# Mutating a nanobody against a Burkholderiales nucleotidyltransferase domain protein

The starting design was a nanobody (VHH) modelled with all three CDRs and part of its framework against a largely helical face of a nucleotidyltransferase domain-containing protein from Burkholderiales. Every structure and binding effect here was computed, and none was measured.

Target sequence: MGRSDLDVTLILTREPTLQDNQAIESVRLSLESRHPEVTKVDFDVGYLADVHAPENLCKWGFWLKHHCRCVYGNDLSNQFALFKPSRLIARAVNGDFPDVLAAYAQSIEAEKNDILTERLKRGASRKLIRATNVLRLVDALSWPESLEEHVDHFLVIYPEMQPQIAFFLCQQQVSDSDQGDFVEWLRFFSAWMQRQI

Starting nanobody: QVQLQESGGGLVQAGGSLRLSCAVSGITVSSAYMYWYRQAPGKQRELVAIITKKGKTIYADSAKGRFTISRDNTKNTVYLQMDNLKPEDTAVYYCNALYKPRGYWGQGTQVTVSS

Numbering runs sequentially along each chain rather than following an antibody scheme. The nanobody's CDR3 lay across target P163, Q164, W185 and F188, while Y33 in CDR1 leaned on target F167 and W185. CDR2 covered target C170 and V174 and met the acidic D176, D178 and D181. Framework residues Y37, R45 and W105 rested against target Q162 and P163.

Each candidate was made from, and compared with, the baseline, meaning the best design up to that point. Mutations always refer to the nanobody.

## Candidate 1: L98F, P101Y, G103A

Together, these CDR3 mutations gave a predicted gain. F98 kept the leucine's contacts with target P163, Q164 and W185 and also reached F167. Y101 still lay against target W185 and F188, but traded the proline's backbone hydrogen bond to Q164 for packing there and a hydrogen bond to the F189 backbone. A103 settled on target P163, whereas the glycine had only grazed Q164. Elsewhere, nanobody T52 moved snugly against target D176, and nanobody N96 eased off P163.

Larger side chains probably covered this nonpolar patch better, though the comparison could not divide the credit. All three entered the baseline.

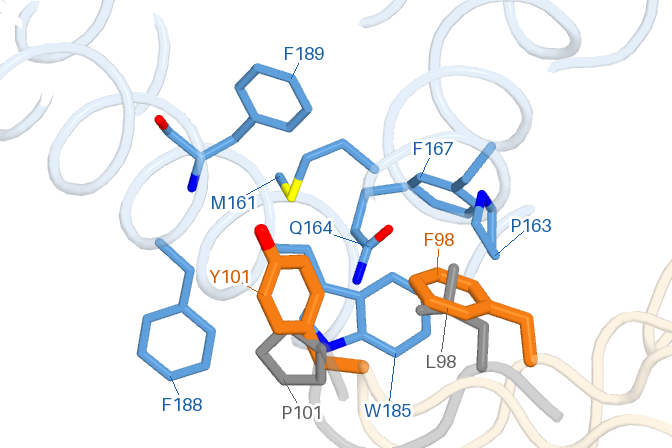
P101Y and L98F near target P163, Q164, F167, W185 and F189, with old side chains gray, new ones orange and target residues blue. Throughout, dashed lines are the polar contacts of just the one model drawn; the description keeps to bonds found in a majority of the models.

## Candidate 2: I58T

I58T in CDR2 brought a predicted loss. The isoleucine had rested on target C170 and V174, and threonine exchanged that for a hydrogen bond to Q173. The bond apparently did not repay the lost hydrophobic contact, so I58 stayed.

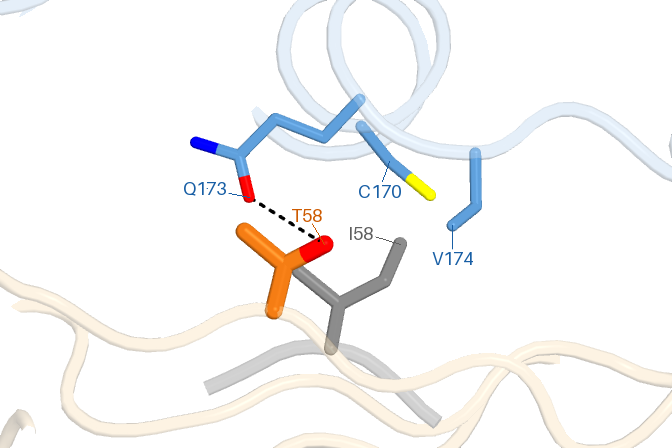
I58T beside target C170, Q173 and V174.

## Candidate 3: F98S

A large predicted loss followed F98S in CDR3. The ring had spanned target P163, Q164, F167 and W185, and with serine the nanobody could not be placed reliably. A small polar residue presumably left that surface unfilled. F98 was retained.

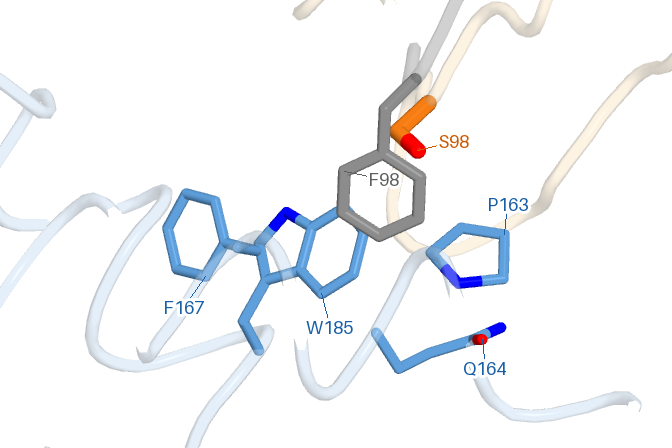
F98S with target P163, Q164, F167 and W185.

## Candidate 4: K53L

Making K53L in CDR2 produced a predicted loss. The lysine had formed a salt bridge with target D181, whereas leucine found no lasting partner and the nanobody docked differently. The positive charge likely helped orient CDR2, and K53 remained.

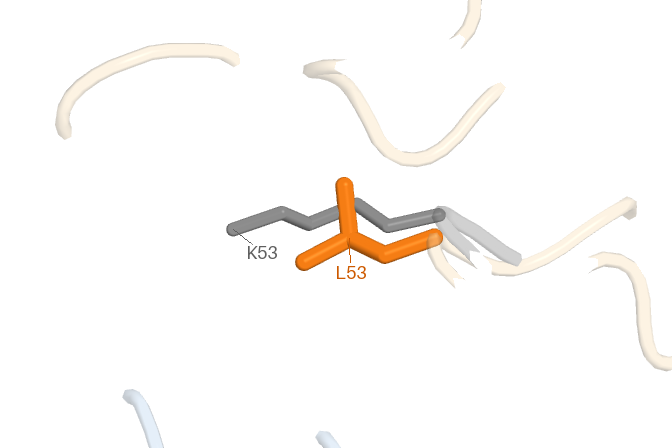
K53L, with the old binder laid onto the new pose and no target residue near enough to draw.

## Candidate 5: Y35F

Y35F in CDR1 came out as a large predicted loss and was dropped. No dependable binding mode remained, although the baseline tyrosine only brushed target P163, A166 and F167. Its hydroxyl may matter, since Y35 hydrogen-bonded to the P163 backbone in the starting design, but the baseline contacts did not explain the result.

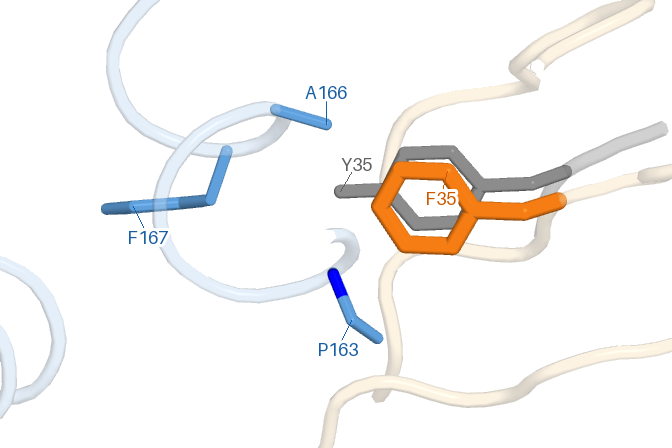
Y35F near target P163, A166 and F167.

## Candidate 6: A103R

With A103R in CDR3, the outcome was a large predicted loss. Alanine's methyl group had sat against target P163, and the arginine variant had no convincing placement. A long, charged side chain may not fit so close to the proline ring. A103 was kept.

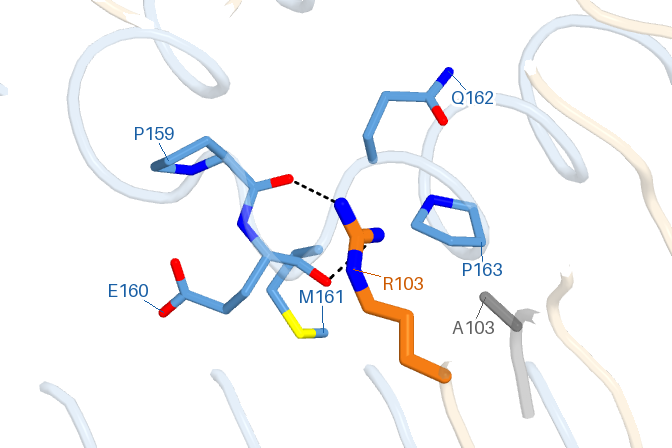
A103R alongside the target stretch from P159 to P163.

## Candidate 7: Y101I

Y101I in CDR3 led to a large predicted loss, with the complex left uncertain. Tyrosine had lain on target Q164, W185 and F188 while hydrogen-bonding to the F189 backbone. Isoleucine offers neither a flat ring nor a hydroxyl, suggesting that hydrophobicity alone was insufficient. Y101 stayed.

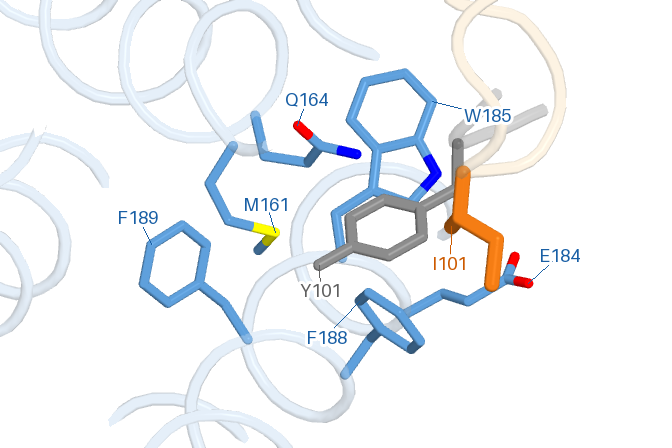
Y101I near target Q164, W185, F188 and F189.

## Candidate 8: Y35K

The CDR1 mutation Y35K caused a large predicted loss and was discarded. Tyrosine's light contacts with target P163, A166 and F167 gave way to an unresolved docking. A charge may suit these nonpolar neighbors poorly, but phenylalanine had also fared badly, pointing to something specific to tyrosine.

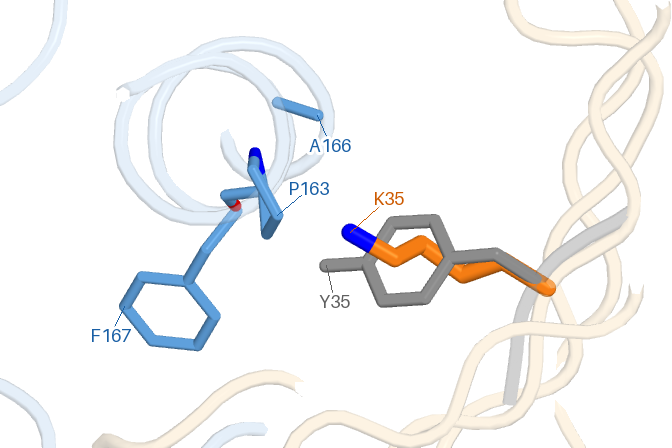
Y35K laid onto the earlier design's pose, near target P163, A166 and F167.

## Candidate 9: T52V

For T52V in CDR2, the result was a large predicted loss. Threonine had nestled against target D176 and hydrogen-bonded to it, while the valine variant could not be positioned with confidence. The two side chains are nearly the same shape, so the missing hydroxyl was the likely cause. T52 remained.

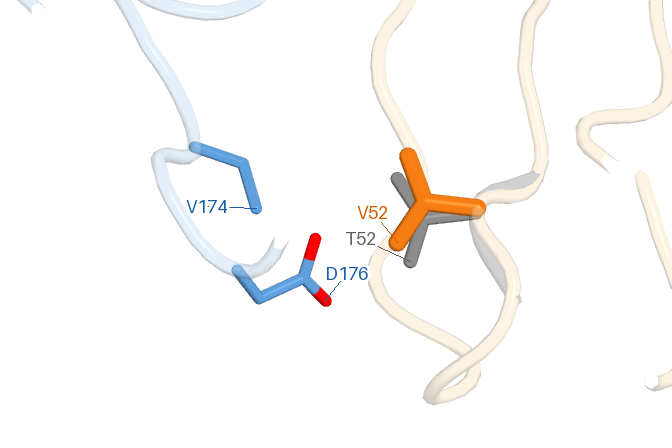
T52V laid onto the earlier design's pose, beside target V174 and D176.

## Candidate 10: I50M

I50M in CDR2 yielded a large predicted gain. Both residues pressed against target C170, so the contacts alone did not explain it. Methionine is longer, unbranched and more flexible, and may have fitted the cysteine more closely. M50 joined the baseline.

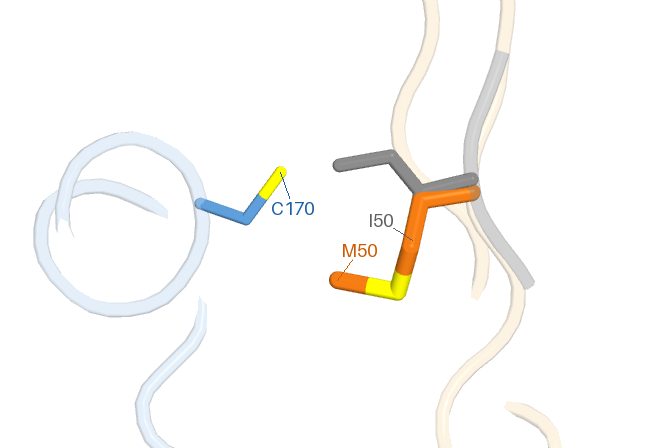
I50M next to target C170.

## Candidate 11: Y59R

A predicted gain came with Y59R in CDR2. The tyrosine had made no persistent target contact, and arginine only skimmed target Q173. Nanobody R45 also gained packing on target Q162, so the benefit may have been indirect. R59 was carried forward.

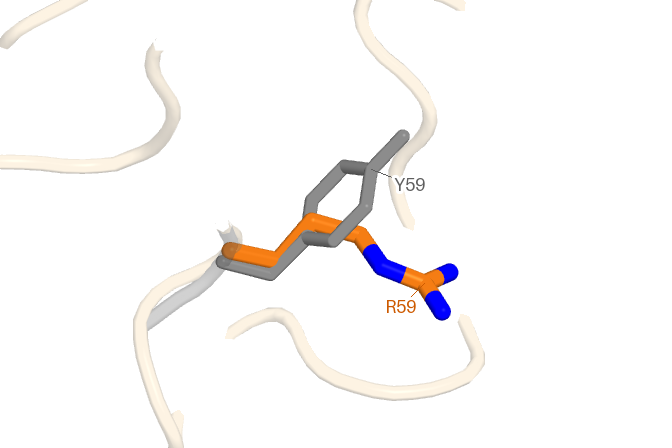
Y59R, with no target residue close enough to be drawn.

## Candidate 12: K54R

K54R in CDR2 registered a large predicted loss. Arginine stayed against target D176 and added a salt bridge to D178, but lacked lysine's hydrogen bond to the D176 backbone. Nanobody K56 also came off target V174. The bulkier group may have unsettled the loop more than the salt bridge helped, and K54 was kept.

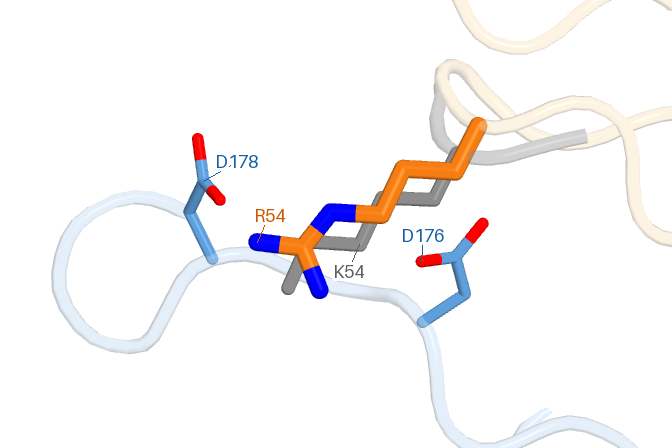
K54R with target D176 and D178.

## Candidate 13: Y101P

Restoring the starting proline in CDR3 through Y101P meant a large predicted loss. Proline held only target W185, giving up Q164, F188 and the hydrogen bond to the F189 backbone, and nanobody K56 again left target V174. This isolated one mutation from candidate 1 and supported keeping Y101, at least in this background.

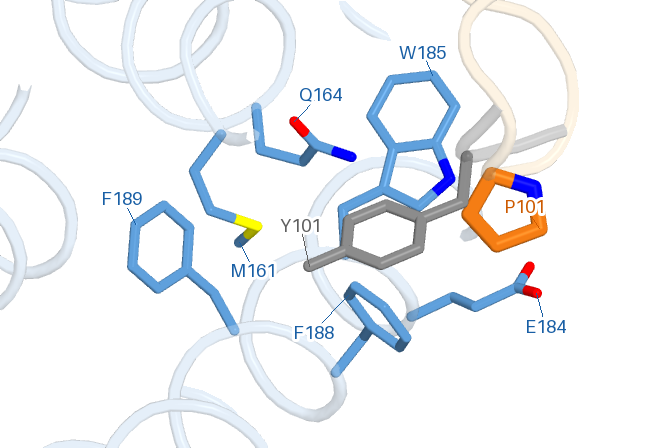
Y101P near target Q164, W185, F188 and F189.

## Candidate 14: T52E, N96S, F98I

Combining T52E in CDR2 with N96S and F98I in CDR3 gave a large predicted loss. Where threonine had engaged only target D176, E52 spread over S175, D176 and S177 with new hydrogen bonds. S96, like the asparagine, hardly met target P163. I98 kept target P163, Q164 and W185 but missed F167, and nanobody I58 slipped off target V174.

An acid beside an acidic loop and the missing ring were both plausible costs, but could not be separated. None of these mutations was adopted.

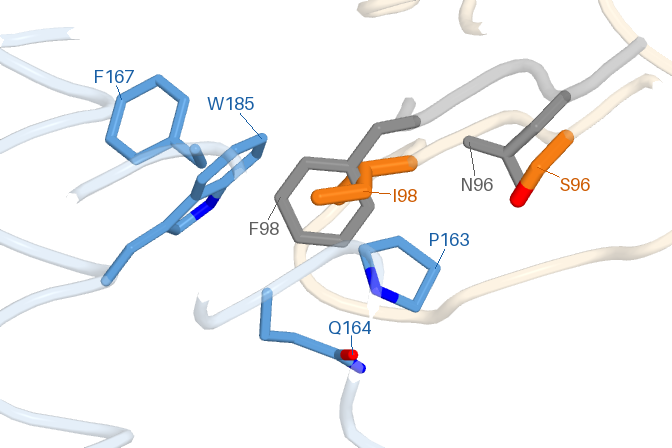
F98I and N96S near target P163, Q164, F167 and W185.

## Candidate 15: Y33F, T57V, Y101P

Y33F in CDR1, T57V in CDR2 and Y101P in CDR3 together showed a large predicted loss, with no trustworthy complex. Y33 had lain against target F167, S177 and W185 and hydrogen-bonded to D181 and the D178 backbone, whereas T57 had merely grazed target V174. Y101P had already been costly alone, so the effects of the other two remained unknown. The baseline stood.

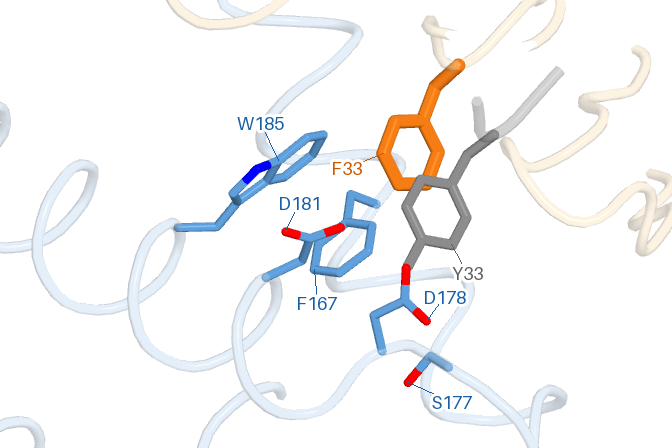
Y33F among target F167, S177, D178, D181 and W185.

## Candidate 16: R59Y, Y101G, A103S

R59Y in CDR2 plus Y101G and A103S in CDR3 resulted in a large predicted loss and no well-defined docking. The set undid candidate 11, removed the ring lying on target W185 and F188, and put a polar group at the contact with target P163. Any of these could have contributed, and none was kept.

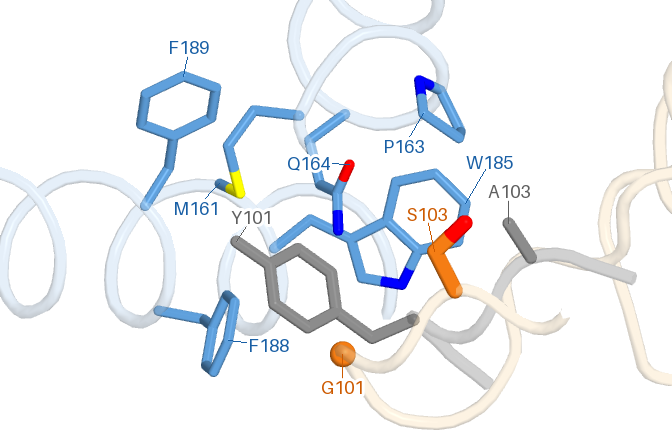
Y101G and A103S near target P163, Q164, W185, F188 and F189.

## The final design and what the target wants

Candidate 11 was the best overall, carrying I50M, Y59R, L98F, P101Y and G103A. It showed a large predicted gain over the start, with a confidently modelled interface.

Final nanobody: QVQLQESGGGLVQAGGSLRLSCAVSGITVSSAYMYWYRQAPGKQRELVAMITKKGKTIRADSAKGRFTISRDNTKNTVYLQMDNLKPEDTAVYYCNAFYKYRAYWGQGTQVTVSS

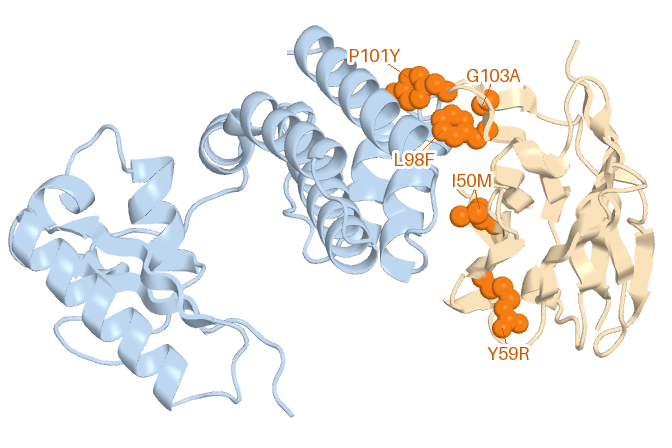
The whole final complex, with the target pale blue, the nanobody pale orange and side chains that differ from the start as orange spheres.

The predictions favored aromatic side chains over the target's P163, F167, W185 and F188 patch: phenylalanine at nanobody position 98 and tyrosine at 101, with a small alanine at 103. Tyrosine was also preferred at 35, for unclear reasons, while Y33 linked this patch to the acidic residues but was never tested alone.

In CDR2, the predictions favored hydrophobic M50 and I58 against target C170 and V174, with R59 at the margin. Facing target D176, D178 and D181, they preferred threonine's hydroxyl at 52 and lysines at 53 and 54.

They argued against removing the CDR3 rings, putting a bulky charge beside target P163, or making positions 52 and 53 hydrophobic. They also gave reason to avoid trading an established contact for a new hydrogen bond or salt bridge, as happened at 58 and 54.